Researcher: The target is an HNH endonuclease from Paenibacillus: MDPSEDRCECCGRSGVETTIHHLTPKEYGGVKLPTALLCIPCHRHIHHLFTNKQLIDLELTTISALQLNPAMQSFIRWIRKTPPGTIPKSRKSRNVRRRR

The starting antibody Fv, with heavy (HC) and light (LC) chains each numbered sequentially, is: VH: EVKLQESGGGLVQPGGSMKLSCVASGFTFSRADASWVRQSPEKGLEWVAEIEIKKKNYATHYAESVKGKFIISRDDSKSRLYLQMNSLRAEDTGIYYCVLLRQGQFLEEYWGQGTSVTVSS VL: DIQLTQSPAFMAASPGEKVTITCSVSSSPKGGVMHWYQQKSETSPKPWIYGTSNLFSGVPVRFSGSGSGTSYSLTISSMEAEDAATYYCQQYYNNRYTFGGGTKLEIK

In silico complex, binder last:
């Protein structure tokens, strides 16, 4: 694995399996716009906290914006205590559950 | 230097089959989503099919006009993209381009020079 | 599926003229963007503008892109002879790409 591909751009942990996150959702025209490599827990948690519409409306379309979001900051602090390769369960936020 | 070379085109009878190939060099093929786009005087530019990278489970998508007839595939170890074309008709005539798209902080998009396909009796 | 309609289908411009080419979308996709390609005779299309307004490397700064919703434009602030080409718009929606029919731009 390329060392740059095993580092999560959201939480900063290395030695993790990464997935591709479209920072602007593809549903909203993001298919040719920037992407980020995220570990599975971070990528899953973003979609548990926010719908695609909320990502657009809250301008959570950059890594910096995601890292500065209070709910994401709480998750990042927590996930950094988790060994690489562990995929803990997460809970969707109230807003996501009501809108899915 | 990025180079994309298509091959496998030519003349084929209606109802026939043909397999196109594209080889990439100077570029990490396995990090790019890959697609075929065709062009004809009658229909202009038409996107044909896409196959995504391994991290996206090699997901495939097809234009409605070719769904069930064409099969896109890739071999990352050989840096090759393929298009198996079956049940060919005159409207499948055109120049077929290999297109590679890599996302990151910036968009990279590369096109080959095309291979000509003529479906005629 | 969406349809992209380019206008005009053909135009000619003198050196130094401002050129505007439009691309209309049959229905407004959520947060849509538009991509543009330049194609000259006997060559493959070249990526030109992506994400509505981002120029690919090597594209002259006299080119710009704009628009939202169902209407998008490619503008050349001052036509040059090398800008004579066919321009295509492209949009992604629902796992598919669609191209416009093209605008052929000639130099007077």
């Amino acid at each position: 694995m390329d060392p740059s591909e095993d580092r999560c751009e959201c939480c900063g942990r290395s030695g993790v399996e990464t997935t591709i996150h479209h920072l602007t959702p593809k549903e909203y025209g993001g298919v040719k716009l920037p992407t980020a490599l995220l570990c599975i827990p971070c990528h899953r948690h973003i979609h548990h906290l926010f719908t695609n519409k909320q990502l657009i409306d809250l301008e959570l379309t950059t890594i910096s914006a995601l890292q500065l979001n209070p709910a994401m900051q709480s998750f990042i602090r927590w996930i950094r205590k988790t060994p690489p390769g562990t995929i803990p369960k997460s809970r969707k936020s109230r807003n996501v559950r009501r809108r899915r | 230097e990025v180079k994309l070379q298509e091959s496998g085109g030519g003349l084929v009878q209606p109802g026939g089959s043909m397999k196109l190939s594209c080889v990439a060099s100077g570029f990490t093929f396995s990090r790019a989503d890959a697609s075929w786009v065709r062009q004809s005087p009658e229909k202009g530019l038409e996107w044909v099919a896409e196959i995504e990278i391994k991290k996206k489970n090699y997901a495939t998508h097809y234009a409605e006009s070719v769904k069930g007839k064409f099969i896109i595939s890739r071999d990352d170890s050989k840096s090759r993209l393929y298009l198996q074309m079956n049940s060919l008709r005159a409207e499948d005539t055109g120049i077929y381009y290999c297109v590679l798209l890599r996302q990151g902080q910036f968009l990279e998009e590369y096109w080959g020079q095309g291979t000509s396909v003529t479906v005629s009796s | 599926d969406i349809q992209l309609t380019q206008s005009p289908a053909f135009m000619a411009a003198s050196p130094g003229e401002k050129v505007t080419i439009t691309c209309s979308v049959s229905s407004s996709p959520k947060g849509g963007v538009m991509h543009w390609y330049q194609q000259k005779s006997e060559t493959s299309p070249k990526p030109w503008i992506y994400g509505t307004s981002n120029l690919f490397s090597g594209v002259p700064v006299r080119f710009s892109g704009s628009g939202s919703g169902t209407s998008y434009s490619l503008t050349i602030s001052s036509m040059e002879a090398e800008d004579a080409a066919t321009y295509y718009c492209q949009q992604y929606y629902n796992n598919r790409y669609t191209f416009g029919g093209g605008t052929k731009l000639e130099i007077k």

Modeller: All structures and binding changes here come from computational prediction, not measurement.

Researcher: What does HC Lys55 to Arg do?

Modeller: Predicted affinity falls sharply, so the starting Fv remains the working design. In CDR-H2, lysine hydrogen-bonds to target Thr18 and its backbone and lies against Ile20. Arginine keeps only the backbone bond, so its broader tip may fit poorly.

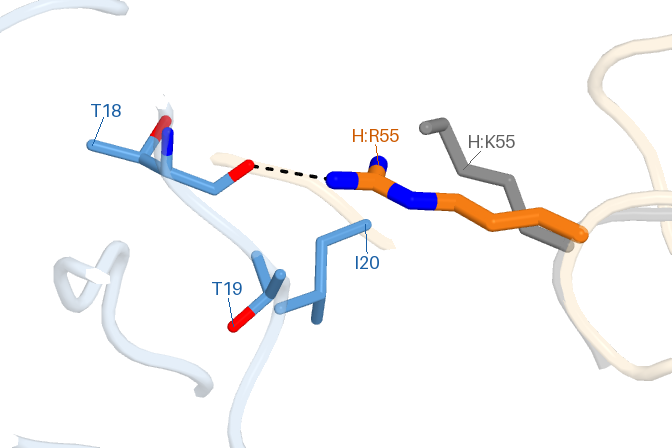
HC Lys55 to Arg near target Thr18, Thr19 and Ile20, with the old binder overlaid on the new pose, the old side chain gray, the new orange and target residues blue. Only one of the repeated predictions is pictured each time, with dashes for its possible hydrogen bonds; a bond that most other predictions lack is treated as absent in the text.

Researcher: And HC Lys55 to Tyr with LC Tyr92 to Lys?

Modeller: The pair is predicted to bind far more weakly and is dropped. It replaces both the lysine bonded to target Thr18 and a CDR-L3 ring resting on target Lys26 and Val31. The complex is too uncertain to describe new contacts.

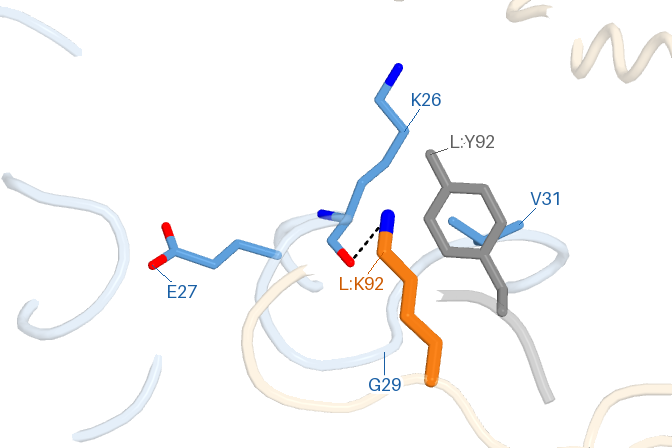
LC Tyr92 to Lys, with target Lys26, Glu27, Gly29 and Val31.

Researcher: What about HC Leu101 to Met with LC Tyr92 to Met?

Modeller: Predicted affinity falls a long way. HC Met101, in CDR-H3, still meets target Lys32, but LC Met92 keeps Val31 and loses Lys26. HC Gly104 also loses its backbone bond to target Thr35. Either mutation could be responsible, and neither stays.

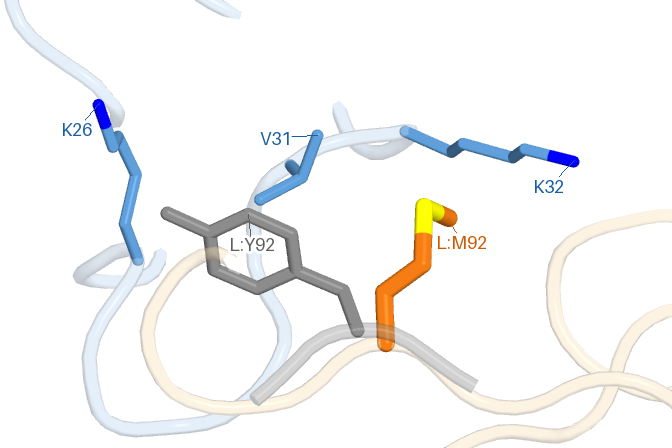
LC Tyr92 to Met, with target Lys26, Val31 and Lys32.

Researcher: How does LC Lys30 to Val fare?

Modeller: Predicted binding is about the same, and lysine stays. Valine in CDR-L1 still touches target Tyr28 but gives up the salt bridge to Glu27, which suggests that bridge contributes little.

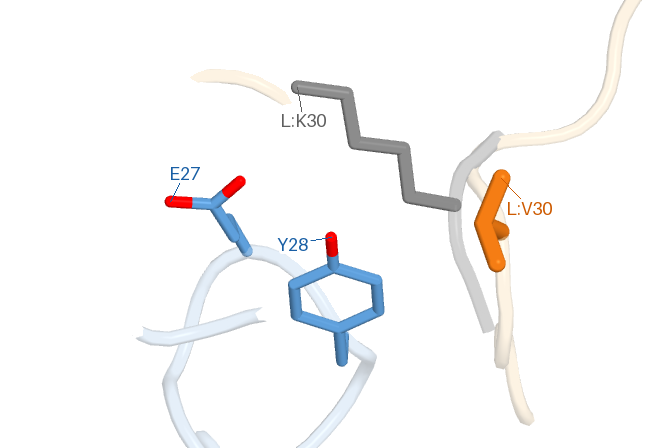
LC Lys30 to Val, with target Glu27 and Tyr28.

Researcher: What happens with HC Arg31 to Lys and HC Leu101 to Phe?

Modeller: This variant is predicted to bind more tightly and becomes the working design. HC Lys31, in CDR-H1, preserves the salt bridges to target Asp2 and Glu5. HC Phe101 meets target Lys32 as leucine did, perhaps giving its hydrocarbon stem a broader surface. HC Lys55 also gains a bridge to target Glu5, while HC Glu52 loses one to Lys26. This step cannot separate the two mutations.

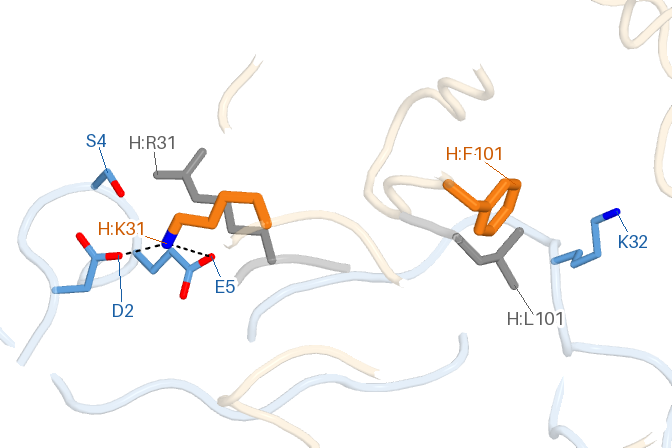
HC Arg31 to Lys and Leu101 to Phe, with target Asp2, Ser4, Glu5 and Lys32.

Researcher: Then HC Phe101 to Tyr with HC Leu107 to Gln?

Modeller: Predicted affinity falls, so both are discarded. Tyrosine leaves target Lys32 and only grazes Val31. HC Leu107 rested on target Leu33 and Pro34; glutamine keeps Leu33 and bonds to the Lys32 backbone, but loses Pro34. Added polarity may suit these nonpolar contacts poorly.

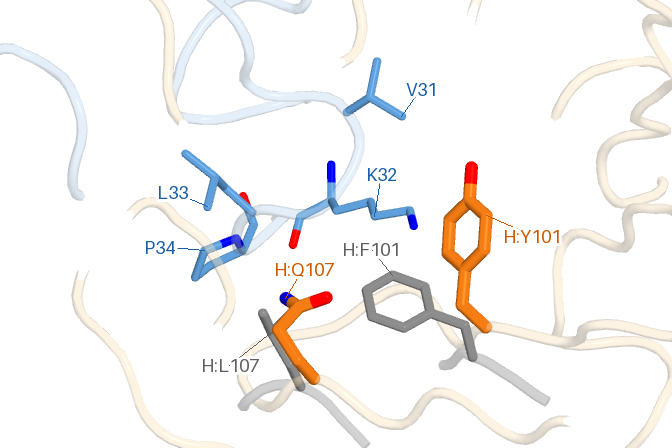
HC Phe101 to Tyr and Leu107 to Gln, with target Val31, Lys32, Leu33 and Pro34.

Researcher: What does HC Gln103 to Ser give?

Modeller: A much weaker predicted binder, so glutamine stays. Serine retains the contacts with target Leu33 and Thr35, so local contacts don't explain the drop. Farther off, HC Lys55 loses its bonds to target Glu5 and Thr18, hinting that glutamine helps seat the whole antibody.

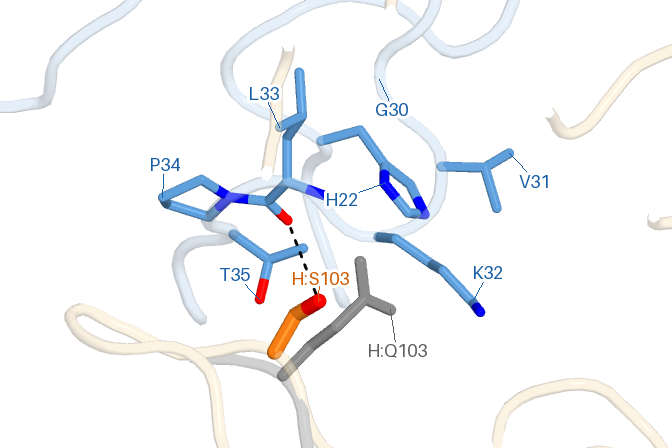
HC Gln103 to Ser, with target residues including Val31, Leu33 and Thr35.

Researcher: And HC Leu107 to Tyr with LC Gly51 to Val?

Modeller: Predicted affinity falls steeply, and the working design stands. Tyrosine moves from target Leu33 and Pro34 to Lys32, while valine in CDR-L2 presses against Leu33. The antibody shifts and HC Phe101 loses target Lys32, possibly because the added bulk crowds this loop.

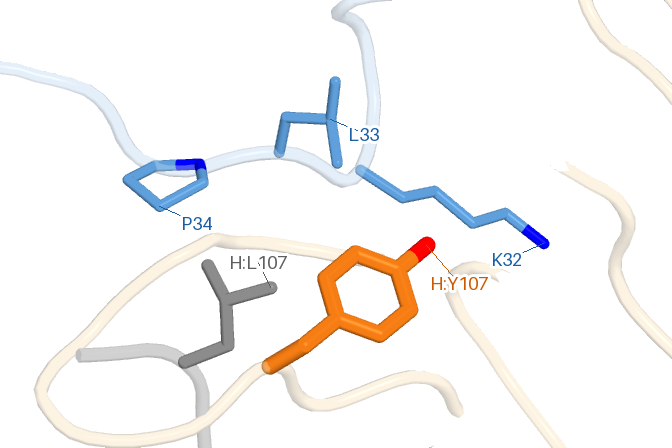
HC Leu107 to Tyr, with target Lys32, Leu33 and Pro34.

Researcher: What about HC Ile53 to Lys?

Modeller: Predicted affinity rises, and Lys53 joins the working design. Either side chain only brushes target Ile20, so the effect looks indirect. Target Lys32 trades its salt bridge with HC Glu109 for bridges with HC Asp33 and Glu50. That acidic setting may suit it better, despite HC Lys56 now being close.

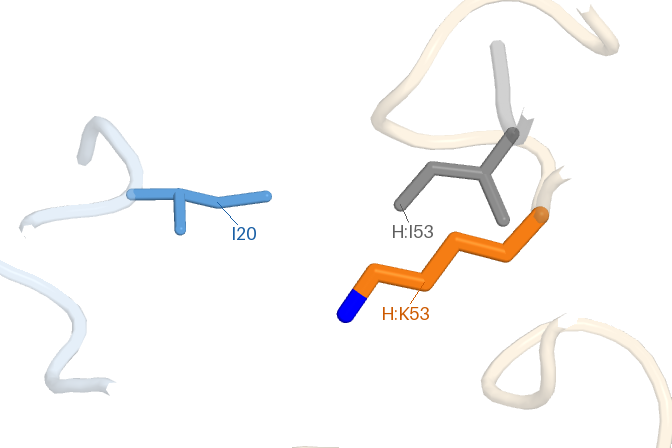
HC Ile53 to Lys, with target Ile20.

Researcher: How do HC Gln103 to Tyr and HC Leu107 to Trp fare?

Modeller: They are predicted to bind far more weakly and are set aside. Glutamine was bonding to the backbone of target Val31 and Leu33, with leucine against Leu33 and Pro34. Large rings may not fit there, though no reliable arrangement emerges to show it.

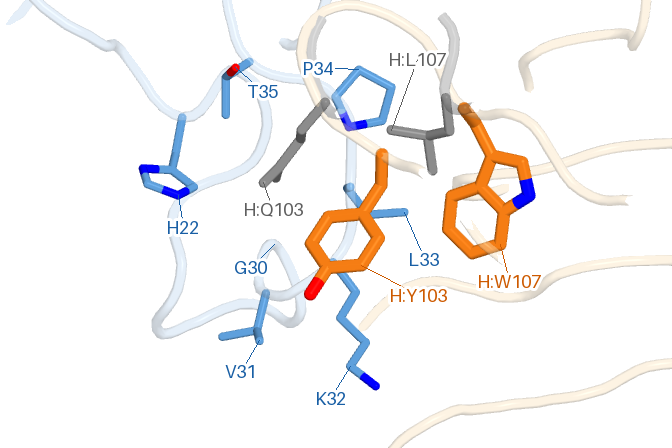
HC Gln103 to Tyr and Leu107 to Trp, with the target stretch from Gly30 to Thr35.

Researcher: What if HC Lys31 goes back to Arg?

Modeller: Predicted affinity hardly moves, and lysine stays. Both bridge to target Asp2 and hydrogen-bond to Ser4, and arginine also bridges to Glu5. Either positive residue seems adequate, which points to HC Phe101 as the likelier source of their joint gain.

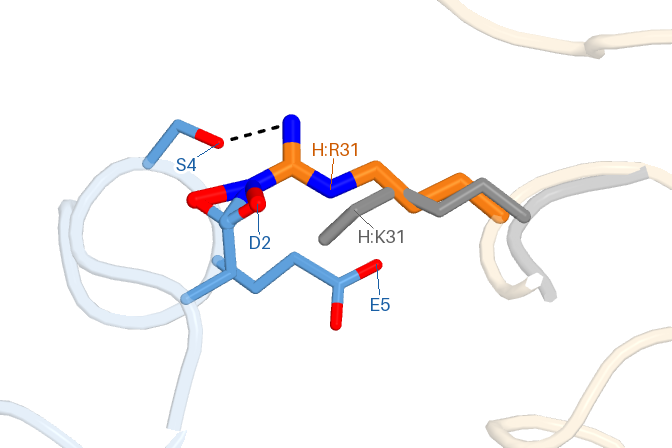
HC Lys31 to Arg, with target Asp2, Ser4 and Glu5.

Researcher: And HC Gly104 to Pro with LC Tyr92 to Phe?

Modeller: Predicted binding is much weaker, so neither is kept. Phenylalanine preserves the contacts with target Val31 and Lys32. Proline, which lacks a backbone NH, loses glycine's bond to target Thr35, and the antibody shifts. Proline is the stronger suspect, but it isn't isolated.

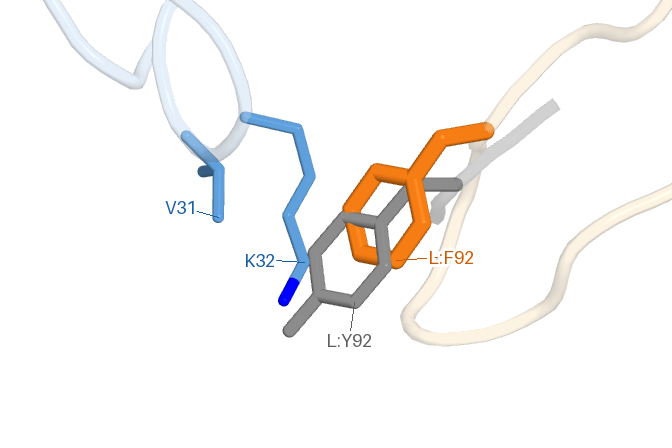
LC Tyr92 to Phe, with target Val31 and Lys32.

Researcher: What comes of HC Glu50 to His with LC Tyr92 to Val?

Modeller: A large fall in predicted affinity, and both are dropped. Histidine loses the salt bridge to target Lys32, as does HC Asp33 in the shifted complex. Valine leaves target Val31 and Lys32, only skimming Tyr28 and Gly29. Lost charge pairing and lost packing could both matter.

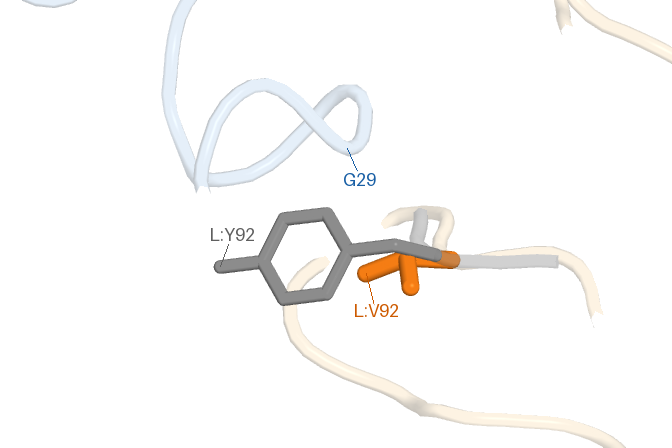
LC Tyr92 to Val near target Gly29, with the old binder overlaid on the new pose.

Researcher: How about HC Leu107 to Glu with LC Gly31 to Ser?

Modeller: This pair is predicted to bind far more weakly and goes no further. Glutamate makes little contact with target Leu33 and Pro34, nonpolar partners ill-suited to a charge. Serine loses glycine's backbone bond to target Gly29. Target Lys32 also abandons HC Asp33 and Glu50 for Glu109.

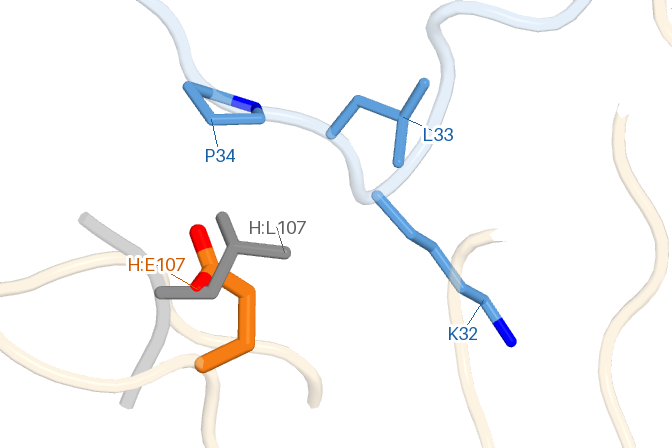
HC Leu107 to Glu, with target Lys32, Leu33 and Pro34.

Researcher: What does HC Phe101 to His do?

Modeller: Predicted affinity falls sharply, so phenylalanine stays. Histidine makes no lasting target contact, and LC Tyr97 also stops lying against target Lys32. A ring alone seems insufficient; its nonpolar character probably matters.

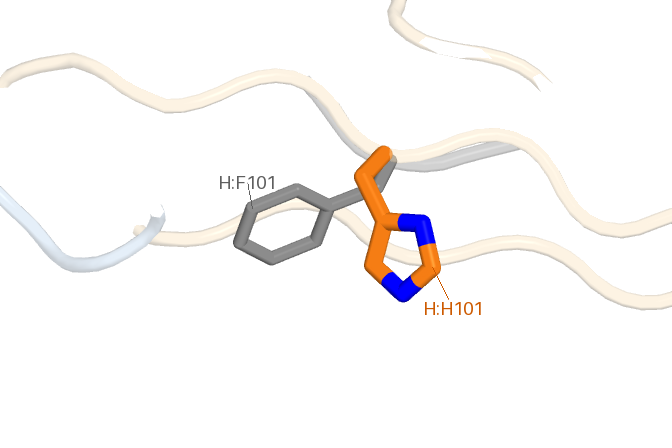
HC Phe101 to His, with the old binder overlaid on the new pose and no target residue near enough to draw.

Researcher: And HC Glu108 to Ser with LC Tyr97 to Trp?

Modeller: Predicted binding is essentially unchanged, and neither is adopted. HC position 108 has no stable target contact with either residue. Tryptophan, in CDR-L3, loses tyrosine's hydrogen bond and packing with target Lys32, so those appear dispensable.

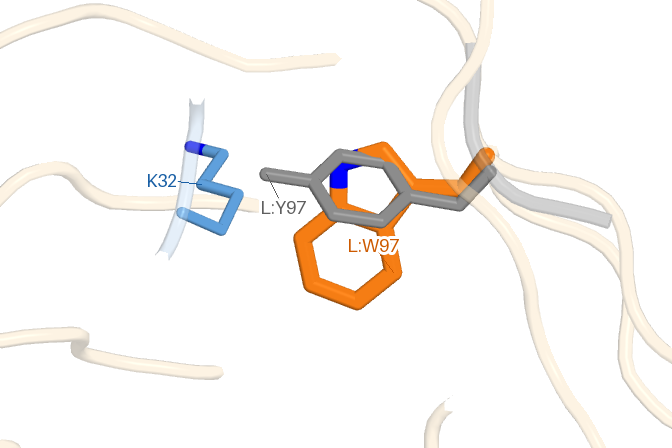
LC Tyr97 to Trp, with target Lys32.

Researcher: What about HC Leu107 to Ile?

Modeller: Predicted affinity holds level, and leucine stays. Isoleucine covers the same target residues, Leu33 and Pro34, consistent with a preference for a medium-sized aliphatic side chain.

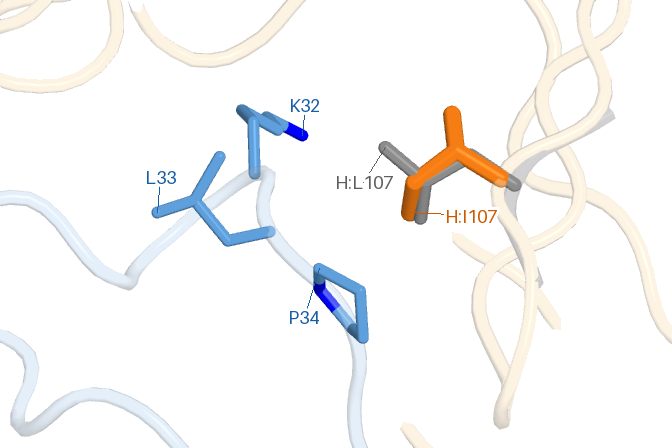
HC Leu107 to Ile, with target Lys32, Leu33 and Pro34.

Researcher: And LC Tyr97 to Phe?

Modeller: There is no appreciable change in predicted affinity, so tyrosine stays. Phenylalanine still lies against target Lys32 without the hydrogen bond, again suggesting the hydroxyl adds little.

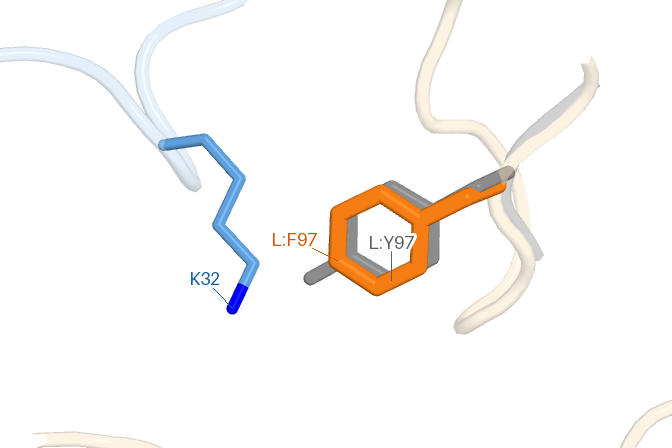
LC Tyr97 to Phe, with target Lys32.

Researcher: Which design comes out best?

Modeller: The one carrying HC Arg31 to Lys, Ile53 to Lys and Leu101 to Phe, which is predicted to bind far more tightly than the start: VH: EVKLQESGGGLVQPGGSMKLSCVASGFTFSKADASWVRQSPEKGLEWVAEIEKKKKNYATHYAESVKGKFIISRDDSKSRLYLQMNSLRAEDTGIYYCVLFRQGQFLEEYWGQGTSVTVSS VL: DIQLTQSPAFMAASPGEKVTITCSVSSSPKGGVMHWYQQKSETSPKPWIYGTSNLFSGVPVRFSGSGSGTSYSLTISSMEAEDAATYYCQQYYNNRYTFGGGTKLEIK

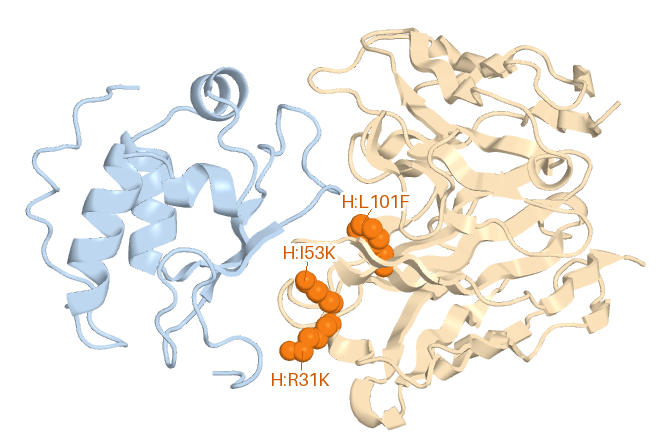
The whole final complex, with the target pale blue, the binder pale orange and side chains that differ from the start as orange spheres.

Researcher: What does this target want from a binder?

Modeller: The predictions favor enclosing target Lys32, with HC Asp33 and Glu50 pairing with its charge and nonpolar HC Phe101 alongside. Along the surrounding target stretch, they favor HC Gln103 and Gly104 for backbone hydrogen bonds, and leucine or isoleucine at HC 107 against Leu33 and Pro34. Elsewhere they favor HC Lys55 at target Thr18, a positive residue at HC 31 facing Asp2 and Glu5, and HC Lys53, apparently for an indirect effect.

LC Tyr92 looks worth keeping, although it only ever changes alongside another mutation, while LC positions 30 and 97 have more freedom. The predictions argue against arginine at HC 55, histidine at HC 101 and serine at HC 103. Less certainly, from paired mutations, they disfavor proline at HC 104 and bulky or polar side chains at HC 107.